# Nanobody edits against an Aureimonas lysozyme inhibitor domain

The target was a C-type lysozyme inhibitor domain-containing protein from Aureimonas.

Target sequence: MKRVRKALAVLLASVGGAQADPLTLDLPGTPERMRFTYECSDGVARVVEYVNLPDNDLALVEAGSSRRLFVGVIAASGAKYAAGAQVWWSKGSEASLLDVTKGDAPIAECQQSRKGSRG

Starting nanobody, numbered sequentially: QVQLVETGGGLVQPGGSLRLSCTASGFYFRGRAMNWVRQAPGKGLEWLSGIGGRTDITYYADSVKGRFTISRDNAKNTLYLQMNSLQPDDTAVYFCAKEFGGAYADFGGTLFFHYWGQGTQVTVSS

Predicted complex (target, then binder):
């Protein structure tokens, strides 16, 4: 009896450039968006996109290659957004980055810049 | 587009009352803090009152506390300012205003708001 071996062709899919599939959240409503660039006391420029929905308030804080989602929380003044131990606190054209594990002083004090602002 | 439109201004005698309205569109009104600000002739801006979007917390400047009442009707997308015991130095253009972010009233800080209405004139004179 002749053994017939069929060659199994393994098609290797070409590897395209690295891609990140962004997380999509199905949150109700049409988002209102505004983006500001901040110049901060720690020398790190931050781009923050604020996203308002009927039941969700979000701030996406980008610093260098890092991008972190902050979620709106109660504040007596301005707008506070939390991500773990960090708080992004905006008041008008100013903002502070706080870390509640590192004492009371902000880890960065930030000012909106005019450069790169888009409606 | 965010739009804020003030109405209800006019001429009133000292001791009188007015209710201002601010009709809002182009954003999720019920989730946003709202503010009243005025500018008297030849003067700077004066913050008067704020109300939270997701709370019923209200704030007042000392100059109007006890005479003015801020409120909102989220079903009508409308902010109100009830003004009682009006005096001549209450004469001003009255604006509603908001920051882009924040679900809570802005108090004690700056007068930097991202969105303003056109204003409504209130004149208190005999």
């Amino acid at each position: 009896m002749k053994r017939v071996r069929k060659a199994l062709a393994v098609l290797l899919a070409s590897v395209g450039g690295a891609q990140a599939d962004p997380l999509t959240l199905d949150l109700p409503g049409t988002p209102e968006r505004m983006r500001f660039t901040y110049e901060c006391s720690d020398g790190v420029a931050r781009v923050v996109e604020y996203v308002n929905l009927p039941d969700n308030d979000l701030a996406l804080v980008e610093a260098g290659s890092s991008r972190r989602l902050f979620v709106g929380v109660i504040a007596a003044s301005g707008a506070k957004y939390a991500a773990g131990a960090q708080v992004w606190w905006s008041k008008g054209s100013e903002a502070s980055l706080l870390d509640v594990t590192k004492g009371d002083a902000p880890i960065a004090e930030c000012q909106q810049s005019r450069k790169g602002s888009r409606g | 587009q965010v739009q804020l439109v003030e109405t209800g201004g006019g001429l009133v005698q000292p001791g009188g009352s007015l209710r201002l309205s601010c009709t809002a569109s182009g954003f999720y009104f019920r989730g946003r803090a709202m503010n009243w600000v005025r500018q008297a002739p030849g003067k700077g801006l004066e913050w008067l009152s704020g109300i939270g979007g997701r709370t019923d917390i209200t704030y007042y400047a000392d100059s109007v506390k006890g005479r003015f009442t801020i409120s909102r009707d989220n079903a009508k997308n409308t902010l109100y300012l009830q003004m009682n015991s009006l005096q001549p130095d209450d004469t001003a253009v009255y604006f509603c205003a908001k920051e882009f972010g924040g679900a809570y009233a802005d108090f004690g800080g700056t007068l930097f708001f991202h969105y303003w209405g056109q204003g409504t004139q209130v004149t208190v004179s005999s």

All structures and binding changes were computed predictions, not laboratory measurements.

## Trial 1: F112D

The binder's F112, in CDR3, rested against target loop residues G92 and S93. The predicted binding call for F112D was a gain. Aspartate kept the G92 contact and hydrogen-bonded to the backbone and side chain of S93, suggesting that this loop suited a polar partner. The variant became the template, the best design so far and the base for further edits.

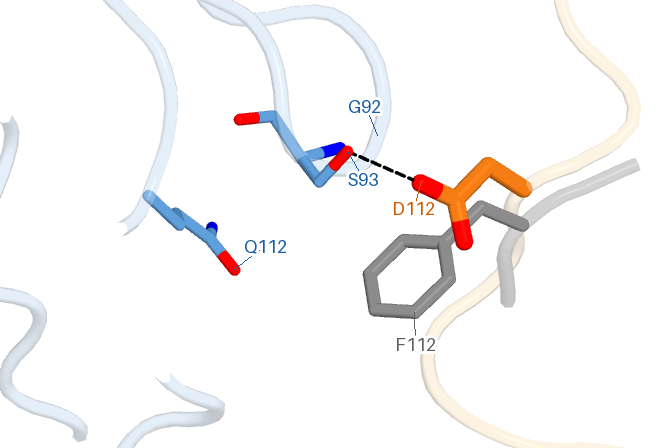
F112D, with the old side chain gray, the new one orange, and target G92, S93 and Q112 blue. These views use one predicted model apiece and draw its polar contacts as dashes; the text follows the consensus of the predictions, so the two can differ.

## Trial 2: G26R + Y104S + F107P + Y115F

Binder Y104 lay against target I74 and A75, while G26 grazed target E32, F107 grazed A76 and S77, and Y115 grazed M34. Judged against the template, the variant's predicted hold was firmer, and all four edits were kept. S104 hydrogen-bonded to the target's A75 backbone, and P107 met S77. A closer fit to that loop may have helped, though no edit was isolated.

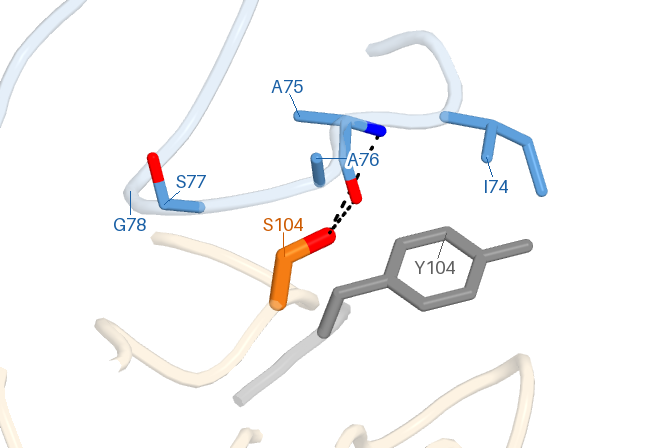
Y104S beside target I74 through G78.

## Trial 3: R30S + F100A + S104Y + D112N

Binder R30 formed a salt bridge with target D55, and F100 nestled among target E32, R33, M34, Y50 and N52. S104 and D112 bonded to target A75 and S93, respectively. Predicted binding after these edits was sharply reduced. No reliable pose emerged, and losing the phenyl ring was one plausible cause.

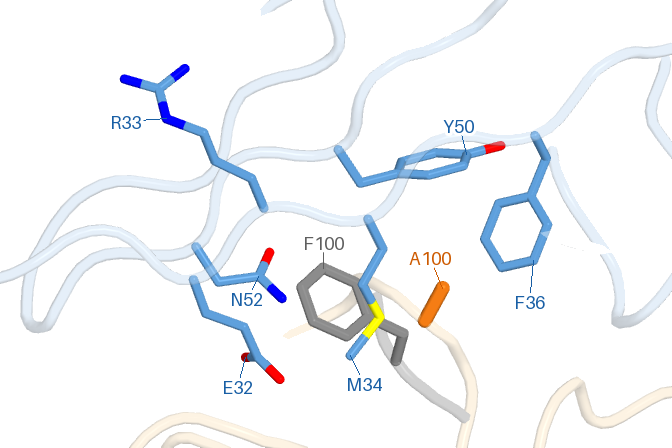
F100A among target E32, M34, Y50 and N52.

## Trial 4: F100P

The binder's F100 spanned target strand residues from E32 and M34 to Y50 and N52. The F100P variant was predicted to bind less tightly than the template. Proline kept a backbone hydrogen bond to target N52 but packed only against M34 and F36. Its small ring probably covered too little surface.

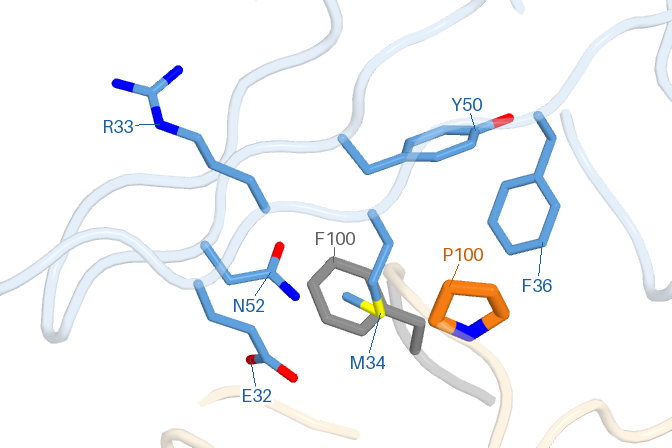
F100P with target M34, F36, Y50 and N52.

## Trial 5: R26Y + F27R + R54H + H114G

Binder R26 and F27 skimmed target E32, R54 bonded to the target's P54 backbone and paired with D57, and H114 touched target F36. The predicted binding call was a large loss. The model could not place the variant convincingly. Mostly neutral histidine would replace arginine's salt bridge poorly, but any of the edits could have contributed.

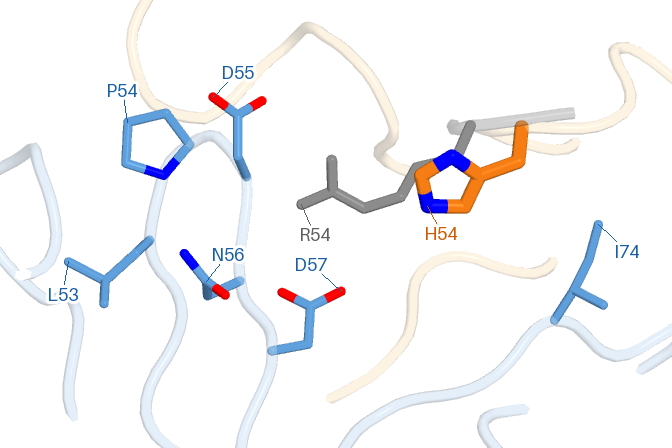
R54H near target P54, D55 and D57.

## Trial 6: S104F

Binder S104 hydrogen-bonded to the target's A75 backbone and touched S77. Against the template, the S104F variant's modelled hold was looser. Phenylalanine leaned on target A75 and A76, packing that apparently did not repay the lost hydrogen bond.

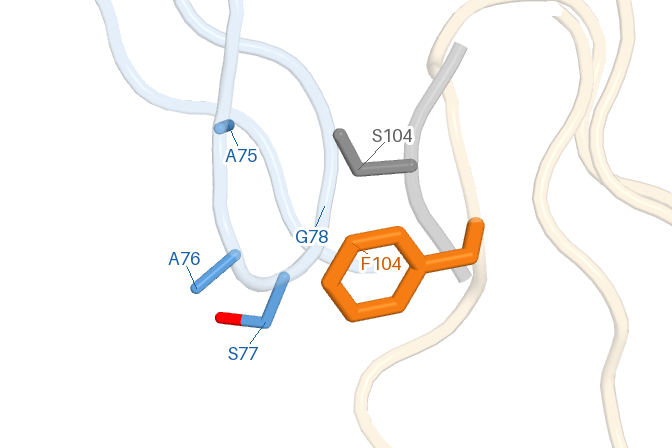
S104F beside target A75 through G78.

## Trial 7: Y28N + R30W + F100I + S104F

Binder Y28, in CDR1, bonded to target T30 and E32 and lay along N52 through P54. R30, F100 and S104 engaged the target's D55, strands and A75, respectively. Computed binding fell steeply. With no dependable pose and several contact sites altered together, the cause could not be assigned.

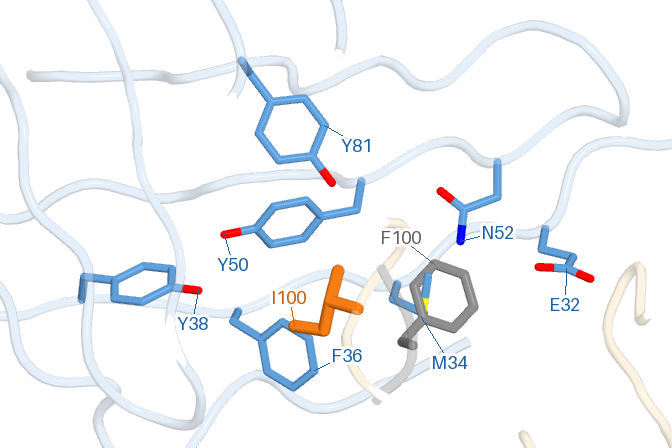
F100I among target M34, F36, Y50 and N52.

## Trial 8: F100N

The binder's F100 ring lay against a patch including target M34 and Y50. The F100N variant was expected to bind far less tightly than the template. It yielded no trustworthy pose. A small polar amide was probably a poor match for these largely nonpolar side chains.

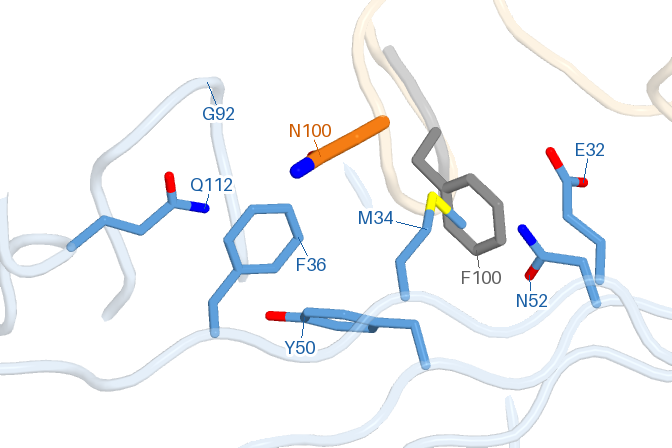
F100N with target E32, M34, Y50 and N52.

## Trial 9: G102E + F115W

Binder G102 and F115 only brushed target A79 and M34, respectively. The predicted call for the pair was a loss. E102 reached target G78 and W115 settled on M34, but binder E99 lost its hydrogen bond to the target's G92 backbone. Added bulk at either position may have disturbed CDR3.

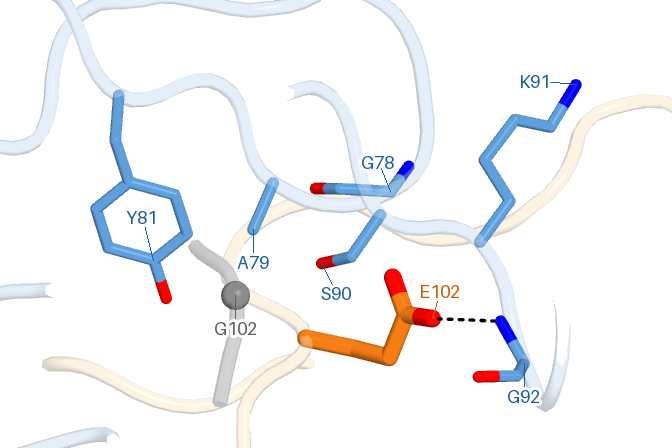
G102E near target G78, A79 and G92.

## Trial 10: F100I

Binder F100 covered target E32 through M34, Y50 and N52. Compared with the template, the F100I variant's predicted grip was looser. Isoleucine contacted target M34, F36 and Y50, the pose shifted, and binder R32 lost its hydrogen bond to target N52. Although new bonds formed elsewhere, a branched side chain seemed an imperfect substitute for the flat ring.

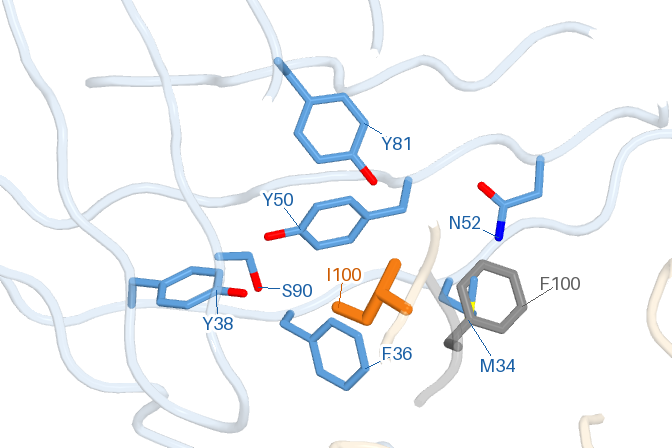
F100I beside target M34, F36 and Y50.

## Trial 11: Y28K + D112S

Binder Y28 bonded to the target's T30 backbone and packed along L53 and P54, while D112 bonded to target S93. Modelled binding after the pair was greatly reduced. No credible pose remained. Losing the aromatic packing, the carboxylate's bonds or both could have been responsible.

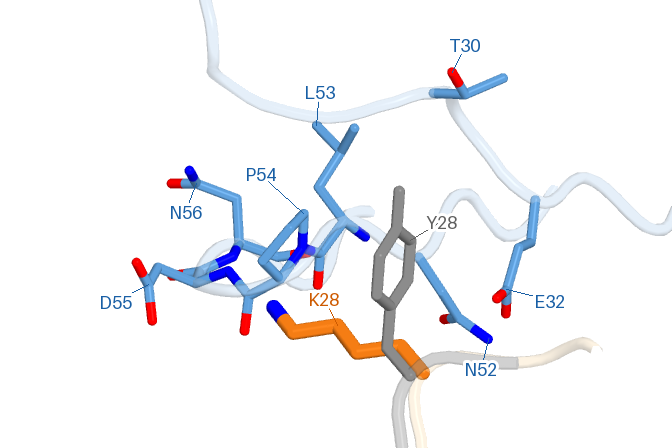
Y28K laid onto the template's pose, near target T30, E32 and P54.

## Trial 12: S104R

The binder's S104 sat against target A75 and S77. The S104R variant was predicted to bind much less tightly than the template. Its placement was uncertain, but a long, charged side chain plausibly suited this uncharged loop poorly.

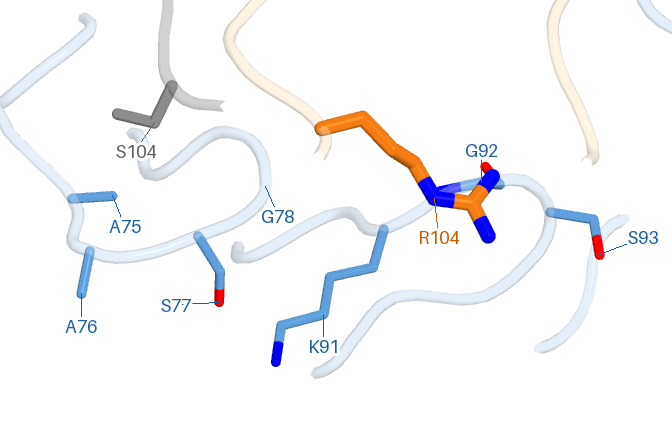
S104R laid onto the template's pose, beside target A75 through G78.

## Trial 13: G101A

Binder G101 made only glancing contact with target N52, A79 and Y81. The computed binding call for G101A was a large gain, and the edit entered the template. The new methyl group pressed against target Y50. It probably filled a small gap, and may also have made CDR3 less flexible.

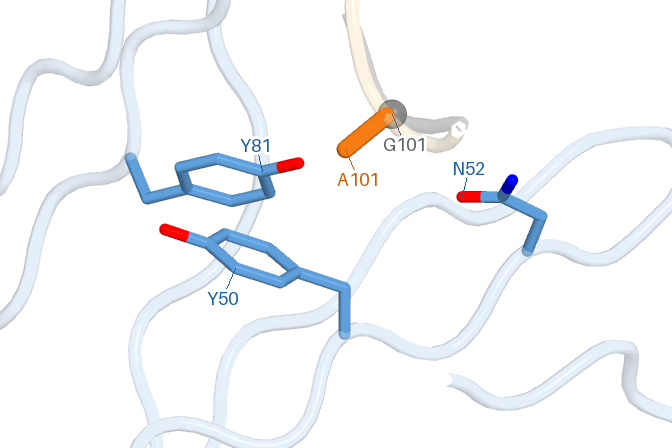
G101A with target Y50, N52 and Y81.

## Trial 14: R54K + T55L + F100E + S104Q

In the binder's CDR2, R54 paired with target D57 and T55 touched I74. F100 covered the target's strands, and S104 bonded to its A75. Judged against the template, the predicted hold was far looser. K54 kept the salt bridge, and L55 and Q104 stayed on the target loop, but E100 lost target Y50 and N52. A charge on that nonpolar patch was a likely, though not isolated, cause.

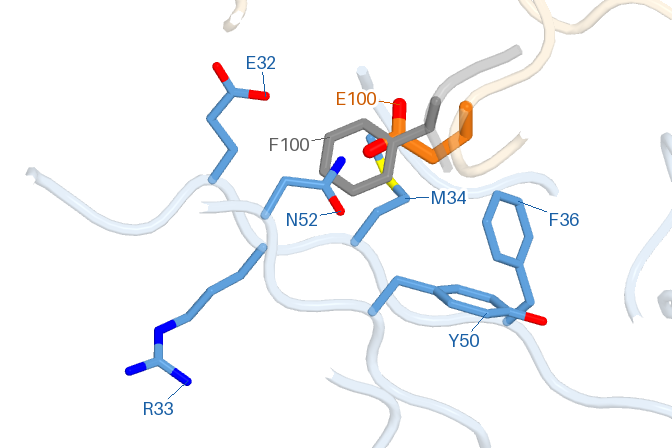
F100E among target M34, F36, Y50 and N52.

## Trial 15: Y28T + D56G + A103I + D112N

Binder Y28, A103 and D112 bonded to target T30, G78 and S93, respectively, while D56 had no stable partner. Predicted binding dropped markedly. I103 added packing on target D57 and A79, but T28 lost the T30 bond and much of tyrosine's packing, and N112 lost the S93 bonds. Those losses probably outweighed the addition.

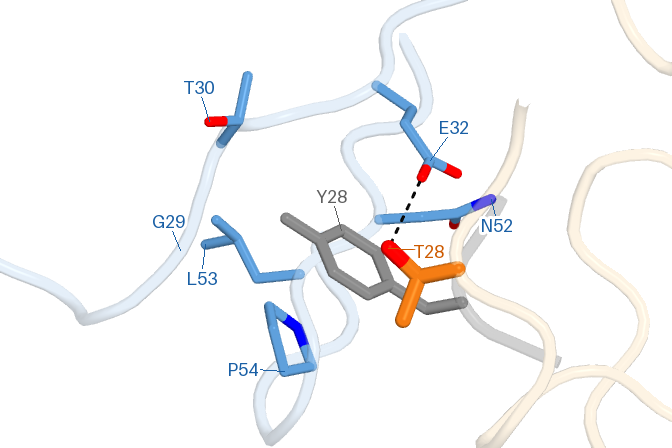
Y28T near target T30, E32 and P54.

## Trial 16: R30S + S104Y

Binder R30 bonded to the target's P54 backbone and paired with D55, while S104 bonded to target A75. This variant was predicted to bind more tightly than the template, and both edits were kept. S30 made no lasting contact, but Y104 stretched across target V73, I74, A75 and S77. Reaching V73 and I74, which phenylalanine had not, may have repaid the lost bonds, although neither edit was tested alone.

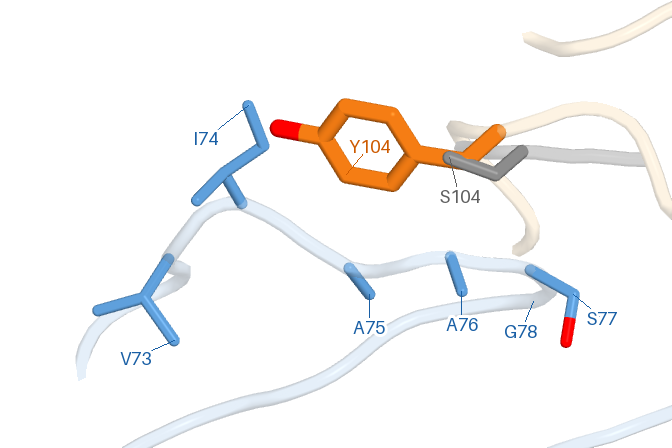
S104Y along target V73 through G78.

## Trial 17: Y104R

Binder Y104 lay along the target loop from V73 to G78. The predicted call for Y104R was a large loss. As with S104R, no reliable pose formed, again suggesting that this loop disfavored arginine.

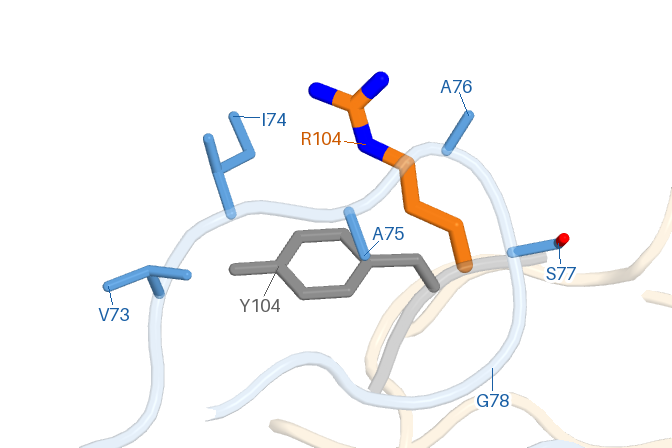
Y104R beside target V73 through G78.

## The resulting design

The best design came from trial 16, with predicted binding far better than the start's. It carried G26R + R30S + G101A + F107P + F112D + Y115F, with position 104 back at tyrosine.

Final sequence: QVQLVETGGGLVQPGGSLRLSCTASRFYFSGRAMNWVRQAPGKGLEWLSGIGGRTDITYYADSVKGRFTISRDNAKNTLYLQMNSLQPDDTAVYFCAKEFAGAYADPGGTLDFHFWGQGTQVTVSS

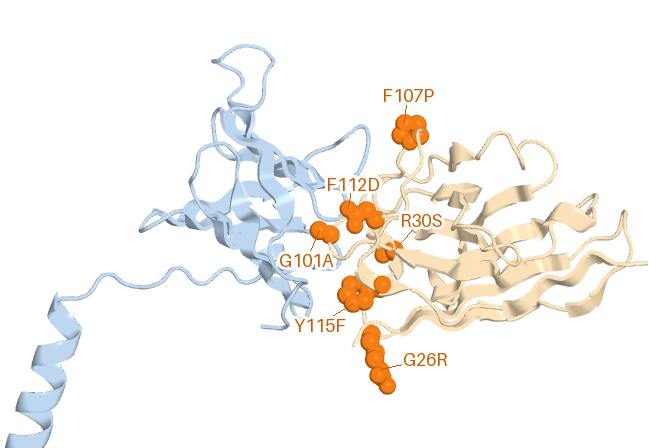
The final complex, with the target pale blue, the binder pale orange and side chains differing from the start as orange spheres.

## What this target wanted

The predictions favored a nonpolar CDR3 core on the target's strands: phenylalanine at binder position 100, against target M34 and Y50, and alanine at 101. On the target's loops, they favored aspartate at 112, bonding to S93, and tyrosine at 104, covering V73 through A75, with serine also workable.

Binder Y28 supplied aromatic packing and a bond to target T30, while binder R32 and R54 paired with target D57. These looked worth keeping, though none was edited alone. The salt bridge from binder R30 appeared dispensable.

The predictions argued against proline, isoleucine and especially asparagine at 100, against phenylalanine and especially arginine at 104, and against combining G102E + F115W.